# A nanobody against ribose 5-phosphate isomerase B

The starting design is a 113-residue nanobody modelled against bacterial ribose 5-phosphate isomerase B.

Target sequence: MTPSRIVFATDHAGYPLKETLKQYLQDKGVDIVDTGAFSEDVVDYPEIMRKGAAAVLEYGCLGIFLGGSGNGEAIAANKVSGIRAAVVWSEETAKLARAHNDANVMCLGGRLIDPDMAKKCSDVFLSTAFEGGRHEKRVKDLE

Starting nanobody: EVQLVESGGGVVQPGGSLRLSCVASRIDVSRVPMAWYRQTPGNQRDWLATIQDDGRKYYADSVKGRFTVSRDNAKNTVYLQMNSLRPEDTALYYCRDLKRDYWGQGTLVTVSS

Backbone model:
Amino acid sequence: MTPSRIVFATDHAGYPLKETLKQYLQDKGVDIVDTGAFSEDVVDYPEIMRKGAAAVLEYGCLGIFLGGSGNGEAIAANKVSGIRAAVVWSEETAKLARAHNDANVMCLGGRLIDPDMAKKCSDVFLSTAFEGGRHEKRVKDLE
Amino acid sequence: EVQLVESGGGVVQPGGSLRLSCVASRIDVSRVPMAWYRQTPGNQRDWLATIQDDGRKYYADSVKGRFTVSRDNAKNTVYLQMNSLRPEDTALYYCRDLKRDYWGQGTLVTVSS
Repeated sequence: MTPSRIVFATDHAGYPLKETLKQYLQDKGVDIVDTGAFSEDVVDYPEIMRKGAAAVLEYGCLGIFLGGSGNGEAIAANKVSGIRAAVVWSEETAKLARAHNDANVMCLGGRLIDPDMAKKCSDVFLSTAFEGGRHEKRVKDLE
Repeated sequence: EVQLVESGGGVVQPGGSLRLSCVASRIDVSRVPMAWYRQTPGNQRDWLATIQDDGRKYYADSVKGRFTVSRDNAKNTVYLQMNSLRPEDTALYYCRDLKRDYWGQGTLVTVSS
């Protein structure tokens, strides 16, 4: 099922890309839940990631979390039970995050990924269903 | 118009259990994400649990292991099973259609010794 809602969370380094992707997805009719940050001012990213993760769980939807490289955001998000965050840098990694791993959060590196590639990754992430089957037991074992 | 009607609230002793029901009309609970919240006077509503249209369930840390969300598609009803209740669980409990952002009127749960 194509999601109609996306949660955004970012530190200051990912803020410009977040605003780009937010507008891109809003223009496609996606309902946005933006949990911050709301400027390029330096922020406490673990708290913002926890707020974003809580929103993903509350709404039962996907999230796009951003930072400089995306690694810290993925690590912080994955501390929250029920979150499966994956760092994505290509269309294939976006697809396999969903298809094989049931990732509910895609993490992007705002200093590293080209904005056009980030848009492609977002489209793939939002439109790719979990395949289930042989992957399902492995994903459940992470809980 | 969409209506969500909560019921099953009441007075219970600490350690007790209650099962709340949310009967929906004009929506199909099997096709939209549904959630439970609670509210104490003067505070914001707190999210408790979500059941997705595909049946996946998520819980706030404060209730994980004690509360279970479920649904009965034939009755178009969502449930919240609340076990090991504590005085701090005293609140007005709401269900919510997350797609269209509809809320029920709430059902009161009081946990007192």

All structures and binding outcomes here are computer predictions, not measurements. Numbering runs sequentially along each chain and follows no antibody scheme. Residues belong to the binder unless marked as the target's.

The nanobody gathers around target L57, E58 and Y59, at the end of a helix. Framework Y37 hydrogen-bonds to target E58, and framework W47 lies against target L57 and E58. CDR2 and CDR3 add contacts around this patch, while framework K64 hydrogen-bonds to target S81. Each mutant is compared with the baseline, the best design so far.

## 1. Y58->H and R96->W

Y58 in CDR2 rests against target L57, and R96 in CDR3 forms a salt bridge with target E58. In this mutant, predicted binding is greatly diminished. No reliable pose emerges. Losing either the packing or the charge pair could be responsible.

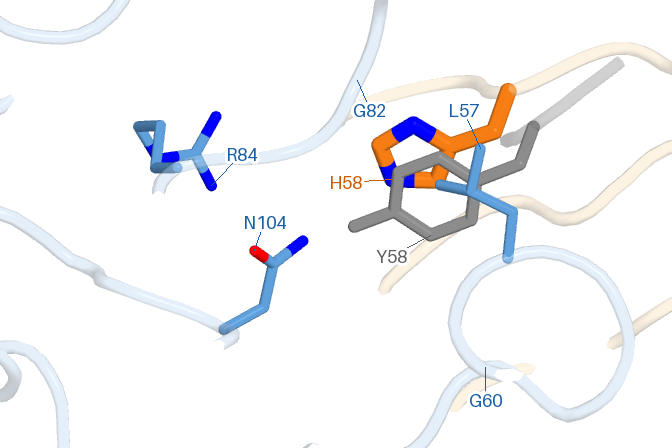
Y58->H near target L57, G82 and R84, with the old side chain gray, the new one orange and target residues blue. The close-ups each come from a single predicted structure, whose polar contacts are dashed; the text goes by what most predictions agree on, which may be fewer bonds.

## 2. T50->D and Y58->F

T50 in CDR2 touches target E58 and hydrogen-bonds to its backbone, while Y58 contacts target L57. Introducing these mutations sharply decreases predicted affinity. The binder's placement becomes uncertain. Aspartate may be repelled by target E58, though the missing tyrosine hydroxyl could also matter.

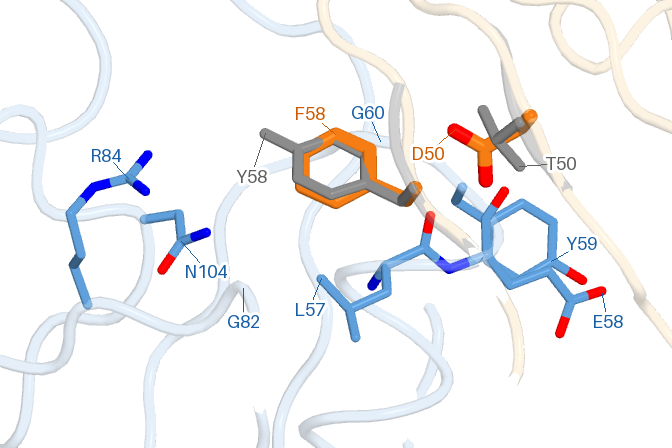
T50->D and Y58->F laid onto the baseline pose, near target L57, E58 and G82.

## 3. Y58->S and L98->F

Y58 leans on target L57. L98 in CDR3 lies against target Y59, and its backbone hydrogen-bonds to target R5. The way I see it, this pair is a large loss for predicted binding. Without a dependable pose, I can only suggest that serine leaves a gap or phenylalanine fits poorly.

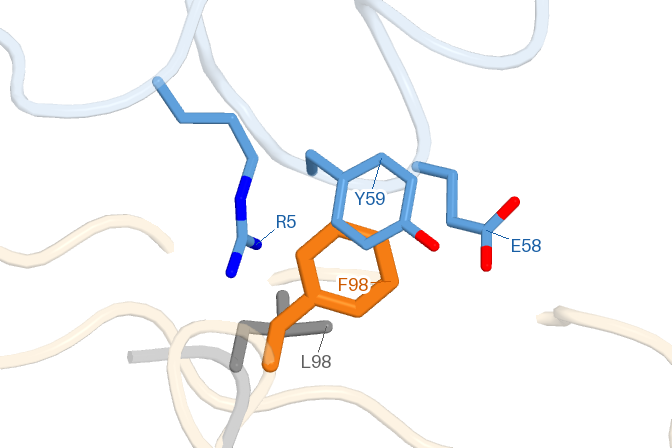
L98->F laid onto the baseline pose, beside target R5, E58 and Y59.

## 4. D53->E and L98->R

D53 in CDR2 grazes target M1, and L98 contacts target R5 and Y59. In this mutant, predicted binding is roughly preserved, and the baseline stays.

E53 finds no lasting partner. R98 keeps leucine's contacts and forms a salt bridge with target E58, while R96 loses its own. R98 also sits near the like-charged target R5, which now pairs with binder D101. These gains and costs may cancel.

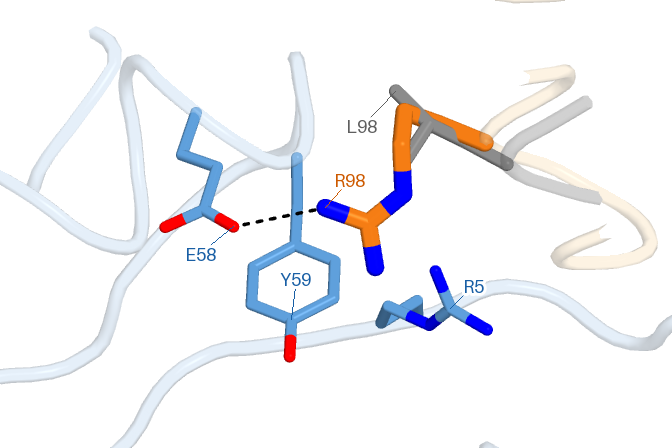
L98->R beside target R5, E58 and Y59.

## 5. R96->A and L98->E

R96 pairs with target E58, and L98 touches target Y59 and R5. Introducing these mutations greatly lowers predicted affinity, leaving no trustworthy pose. Removing a positive charge and adding a negative one probably suits the surroundings of target E58 poorly.

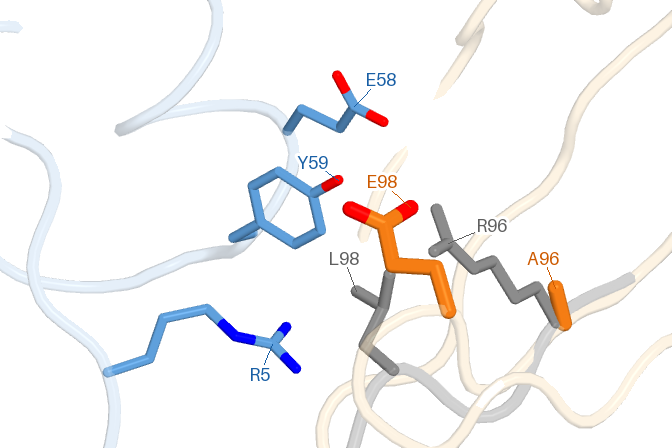
R96->A and L98->E laid onto the baseline pose, with target R5, E58 and Y59.

## 6. P33->L and Q52->H

P33 in CDR1 brushes target Y59. Q52 in CDR2 rests on target G60 and hydrogen-bonds to its backbone. I read this pair as a loss for predicted binding. The pose is unresolved, but histidine's ring may fit awkwardly, or replacing proline may loosen CDR1.

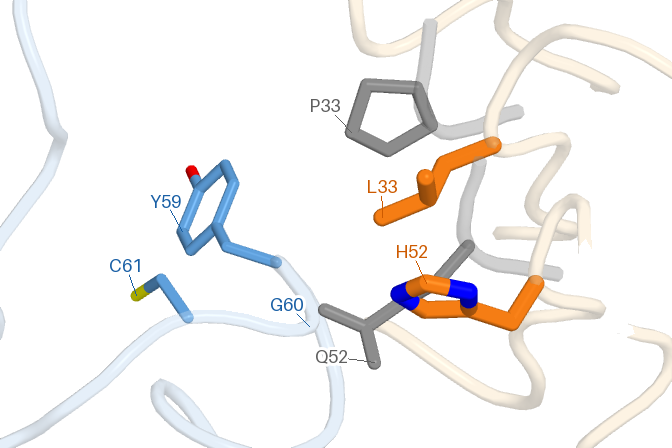
P33->L and Q52->H near target Y59, G60 and C61.

## 7. Q52->S

Here Q52, with its packing and hydrogen bond at target G60, changes alone. In this mutant, predicted binding is greatly enhanced, and S52 enters the baseline.

Serine only skims target G60, but Y58 now settles against that glycine. A shorter side chain probably lets the surfaces fit more closely, which can be worth more than a hydrogen bond.

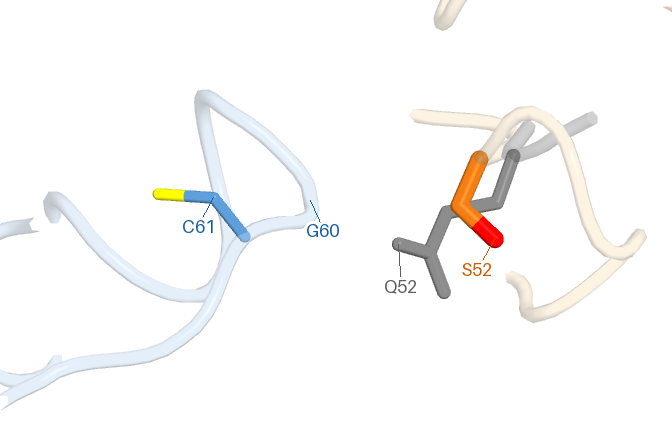
Q52->S beside target G60 and C61.

## 8. R56->K and R96->K

R56 in CDR2 forms a salt bridge with target D102, close to the positive target R84. R96 pairs with target E58. Introducing both lysines sharply decreases predicted affinity.

The binder shifts, neither lysine holds a steady contact, and K64 loses its hydrogen bond to target S81. Since charge is conserved, arginine's reach or hydrogen-bonding geometry likely matters at one or both sites.

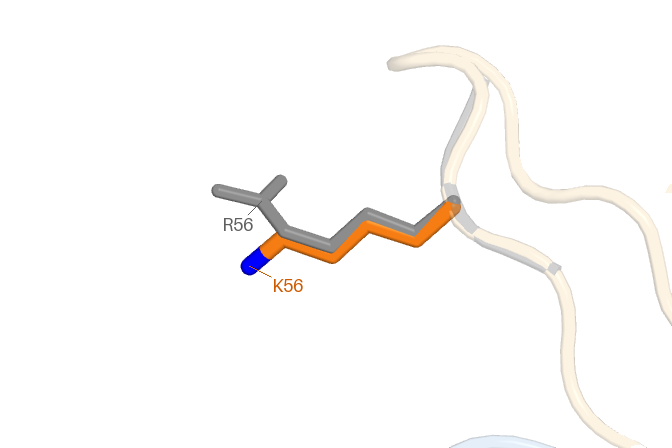
R56->K with the old binder laid onto the new pose and no target residue near enough to draw.

## 9. S52->N and R96->S

S52 lightly touches target G60, and R96 bridges to target E58. As I see it, this pair is a large loss for predicted binding. No clear pose remains. Asparagine may restore unwanted bulk, or serine may leave target E58 without a needed partner.

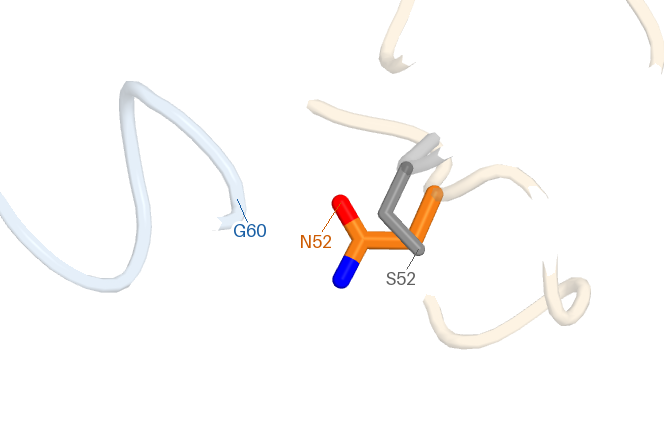
S52->N beside target G60.

## 10. L98->V and K99->Q

L98 contacts target Y59 and R5, while its CDR3 neighbour K99 scarcely reaches target R5. In this mutant, predicted binding is enhanced, and both mutations join S52 in the baseline.

V98 retains leucine's contacts. Q99 lies against target T2, hydrogen-bonds to the backbone of target P3, and uses its own backbone to bond with target R5. Elsewhere, P33 meets target Y59, Y58 meets target G82, and T50 bonds to the backbone of target L57. The whole interface seems to seat better, though the credit cannot be divided here.

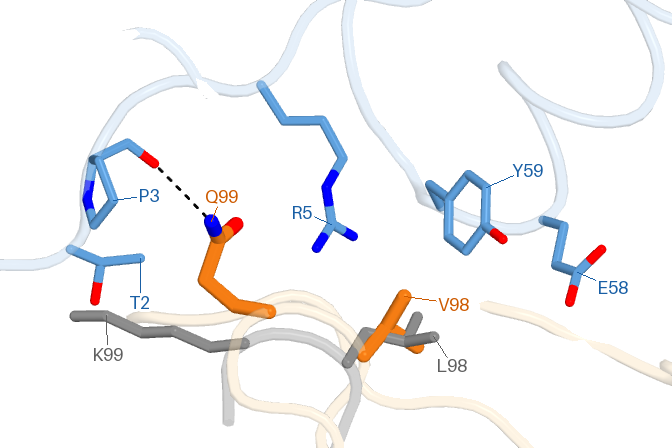
L98->V and K99->Q with target T2, P3, R5 and Y59.

## 11. R56->P

R56 pairs with target D102 beside target R84. Introducing proline greatly decreases predicted affinity, and the binder cannot be placed reliably. Proline cannot form the salt bridge and also constrains the backbone, so lost attraction or a distorted CDR2 could explain this.

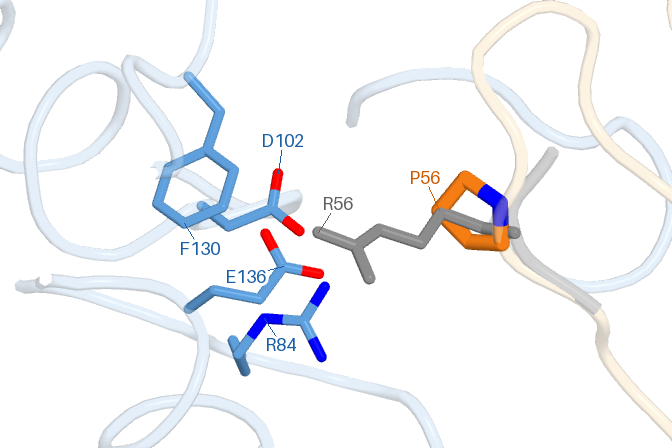
R56->P laid onto the baseline pose, near target R84, D102 and E136.

## 12. Q99->L

Q99 touches target T2 and hydrogen-bonds with target P3 and R5. To my eye, this mutation is a loss for predicted binding.

Leucine keeps the backbone bond to target R5 and rests against target P3, but loses the hydrogen bond there and the packing against target T2. Glutamine's amide appears to suit this stretch better than a hydrocarbon.

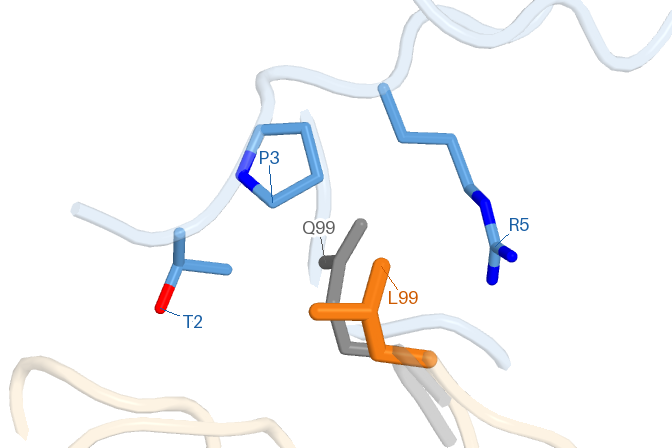
Q99->L beside target T2, P3 and R5.

## 13. T50->I and R56->T

T50 hydrogen-bonds to the backbone of target L57 and E58, and R56 pairs with target D102. In this mutant, predicted binding is greatly diminished, with no dependable pose. Isoleucine lacks the hydroxyl and threonine lacks the charge, and either absence might suffice.

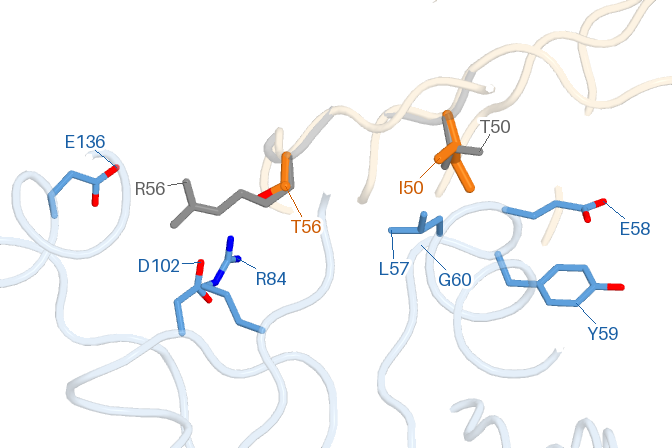
T50->I and R56->T laid onto the baseline pose, with target L57, E58 and D102.

## 14. R56->I and R100->K

R56 bridges to target D102, and R100 in CDR3 hydrogen-bonds to target T2. Introducing these mutations sharply reduces predicted affinity and leaves the pose uncertain. Losing the salt bridge is a plausible cause, although R100->K may contribute.

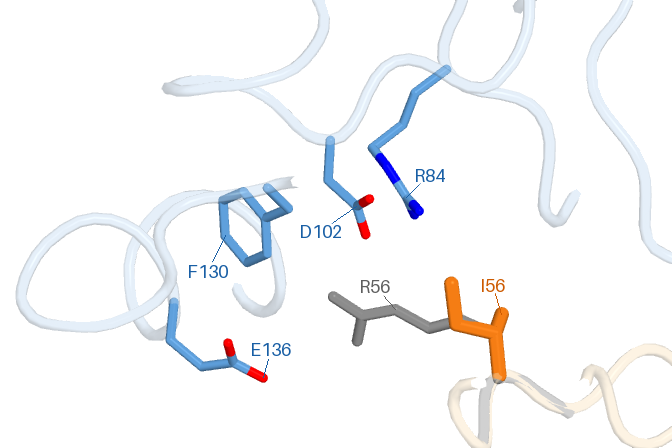
R56->I laid onto the baseline pose, near target R84, D102 and E136.

## 15. Y58->L

Y58 lies against target L57 and G82. The way I see it, this mutation is a large loss for predicted binding. No reliable pose shows why, but the single change suggests that hydrophobicity is insufficient. The site probably needs tyrosine's flat ring, its hydroxyl, or both.

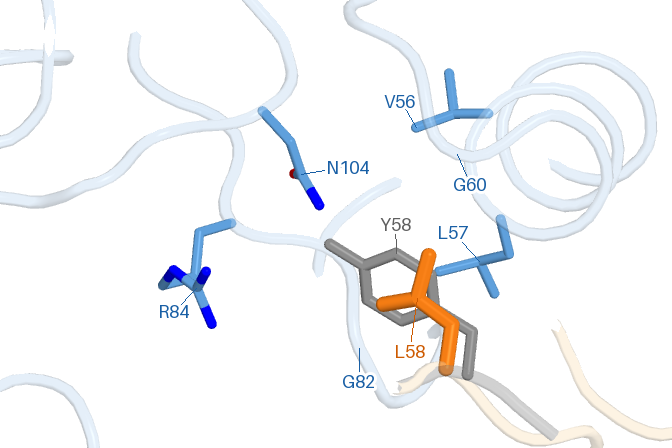
Y58->L among target L57, G60, G82 and R84.

## 16. R56->L and Y58->R

R56 pairs with target D102, while Y58 covers target L57 and G82. In this mutant, predicted binding is greatly diminished, and no placement is convincing. An arginine two positions along apparently cannot make up for the original charge pair and aromatic surface.

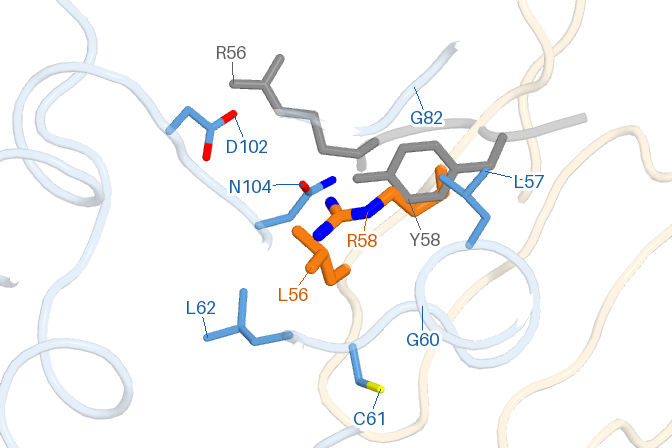
R56->L and Y58->R with target L57, G82 and D102.

## 17. D54->G and V98->Q

D54 in CDR2 sits near target D102, another negative charge. V98 contacts target Y59 and R5. Introducing these mutations increases predicted affinity, and both enter the baseline.

G54 makes no steady contact. Q98 keeps valine's contacts and adds a hydrogen bond to the backbone of target E58, while D101 gains a salt bridge with target R5. In exchange, R96 leaves target E58 and sits near the like-charged target R5, P33 loses its packing against target Y59, and Q99 loses its bond to target P3. Reduced repulsion, the new bonds, or both may outweigh these losses.

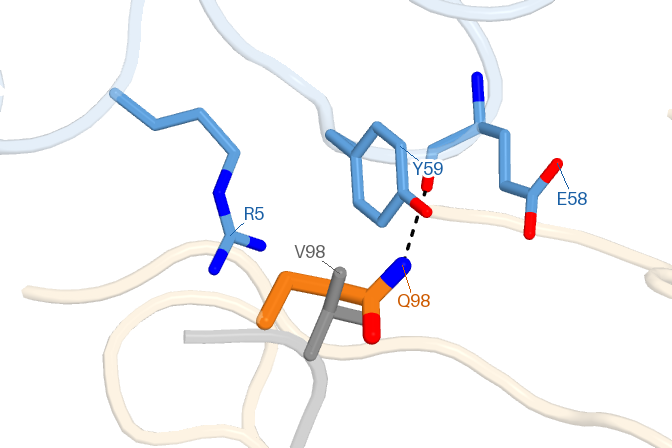
V98->Q beside target R5, E58 and Y59.

## The final design

Mutant 17 is the best overall, with far better predicted binding than the start and a confidently modelled interface. It carries Q52->S, D54->G, L98->Q and K99->Q.

Final nanobody: EVQLVESGGGVVQPGGSLRLSCVASRIDVSRVPMAWYRQTPGNQRDWLATISDGGRKYYADSVKGRFTVSRDNAKNTVYLQMNSLRPEDTALYYCRDQQRDYWGQGTLVTVSS

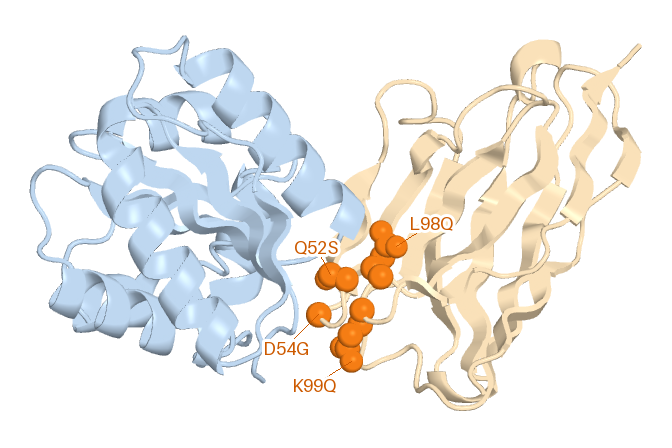
The final complex, with the target pale blue, the binder pale orange and side chains that differ from the start as orange spheres.

## What this target wants

The predictions favor a binder that surrounds target L57 and E58 with aromatic surfaces and hydrogen bonds, supplied by Y37, W47, T50 and Y58. Tyrosine at 58 has the most direct support. T50 changes only alongside other mutations, and Y37, W47 and the outlying K64 are untested.

They also favor arginine at 56, which finally pairs with target D102 and E136, and at 96. Every mutant replacing R96 fares much worse, though none isolates it. Its salt bridge seems dispensable when residue 98 engages target E58 instead.

Small serine is preferred at 52, facing target G60, and glutamine beats leucine at 99. Position 98 accepts leucine, valine, arginine or glutamine, each touching target Y59 and bonding through its backbone to target R5. The best prediction combines glutamine there with glycine at 54.

The predictions argue against more bulk at 52 and against replacing R56 or Y58. More tentatively, since the evidence comes from paired mutations, they disfavor acidic side chains facing target E58 or D102.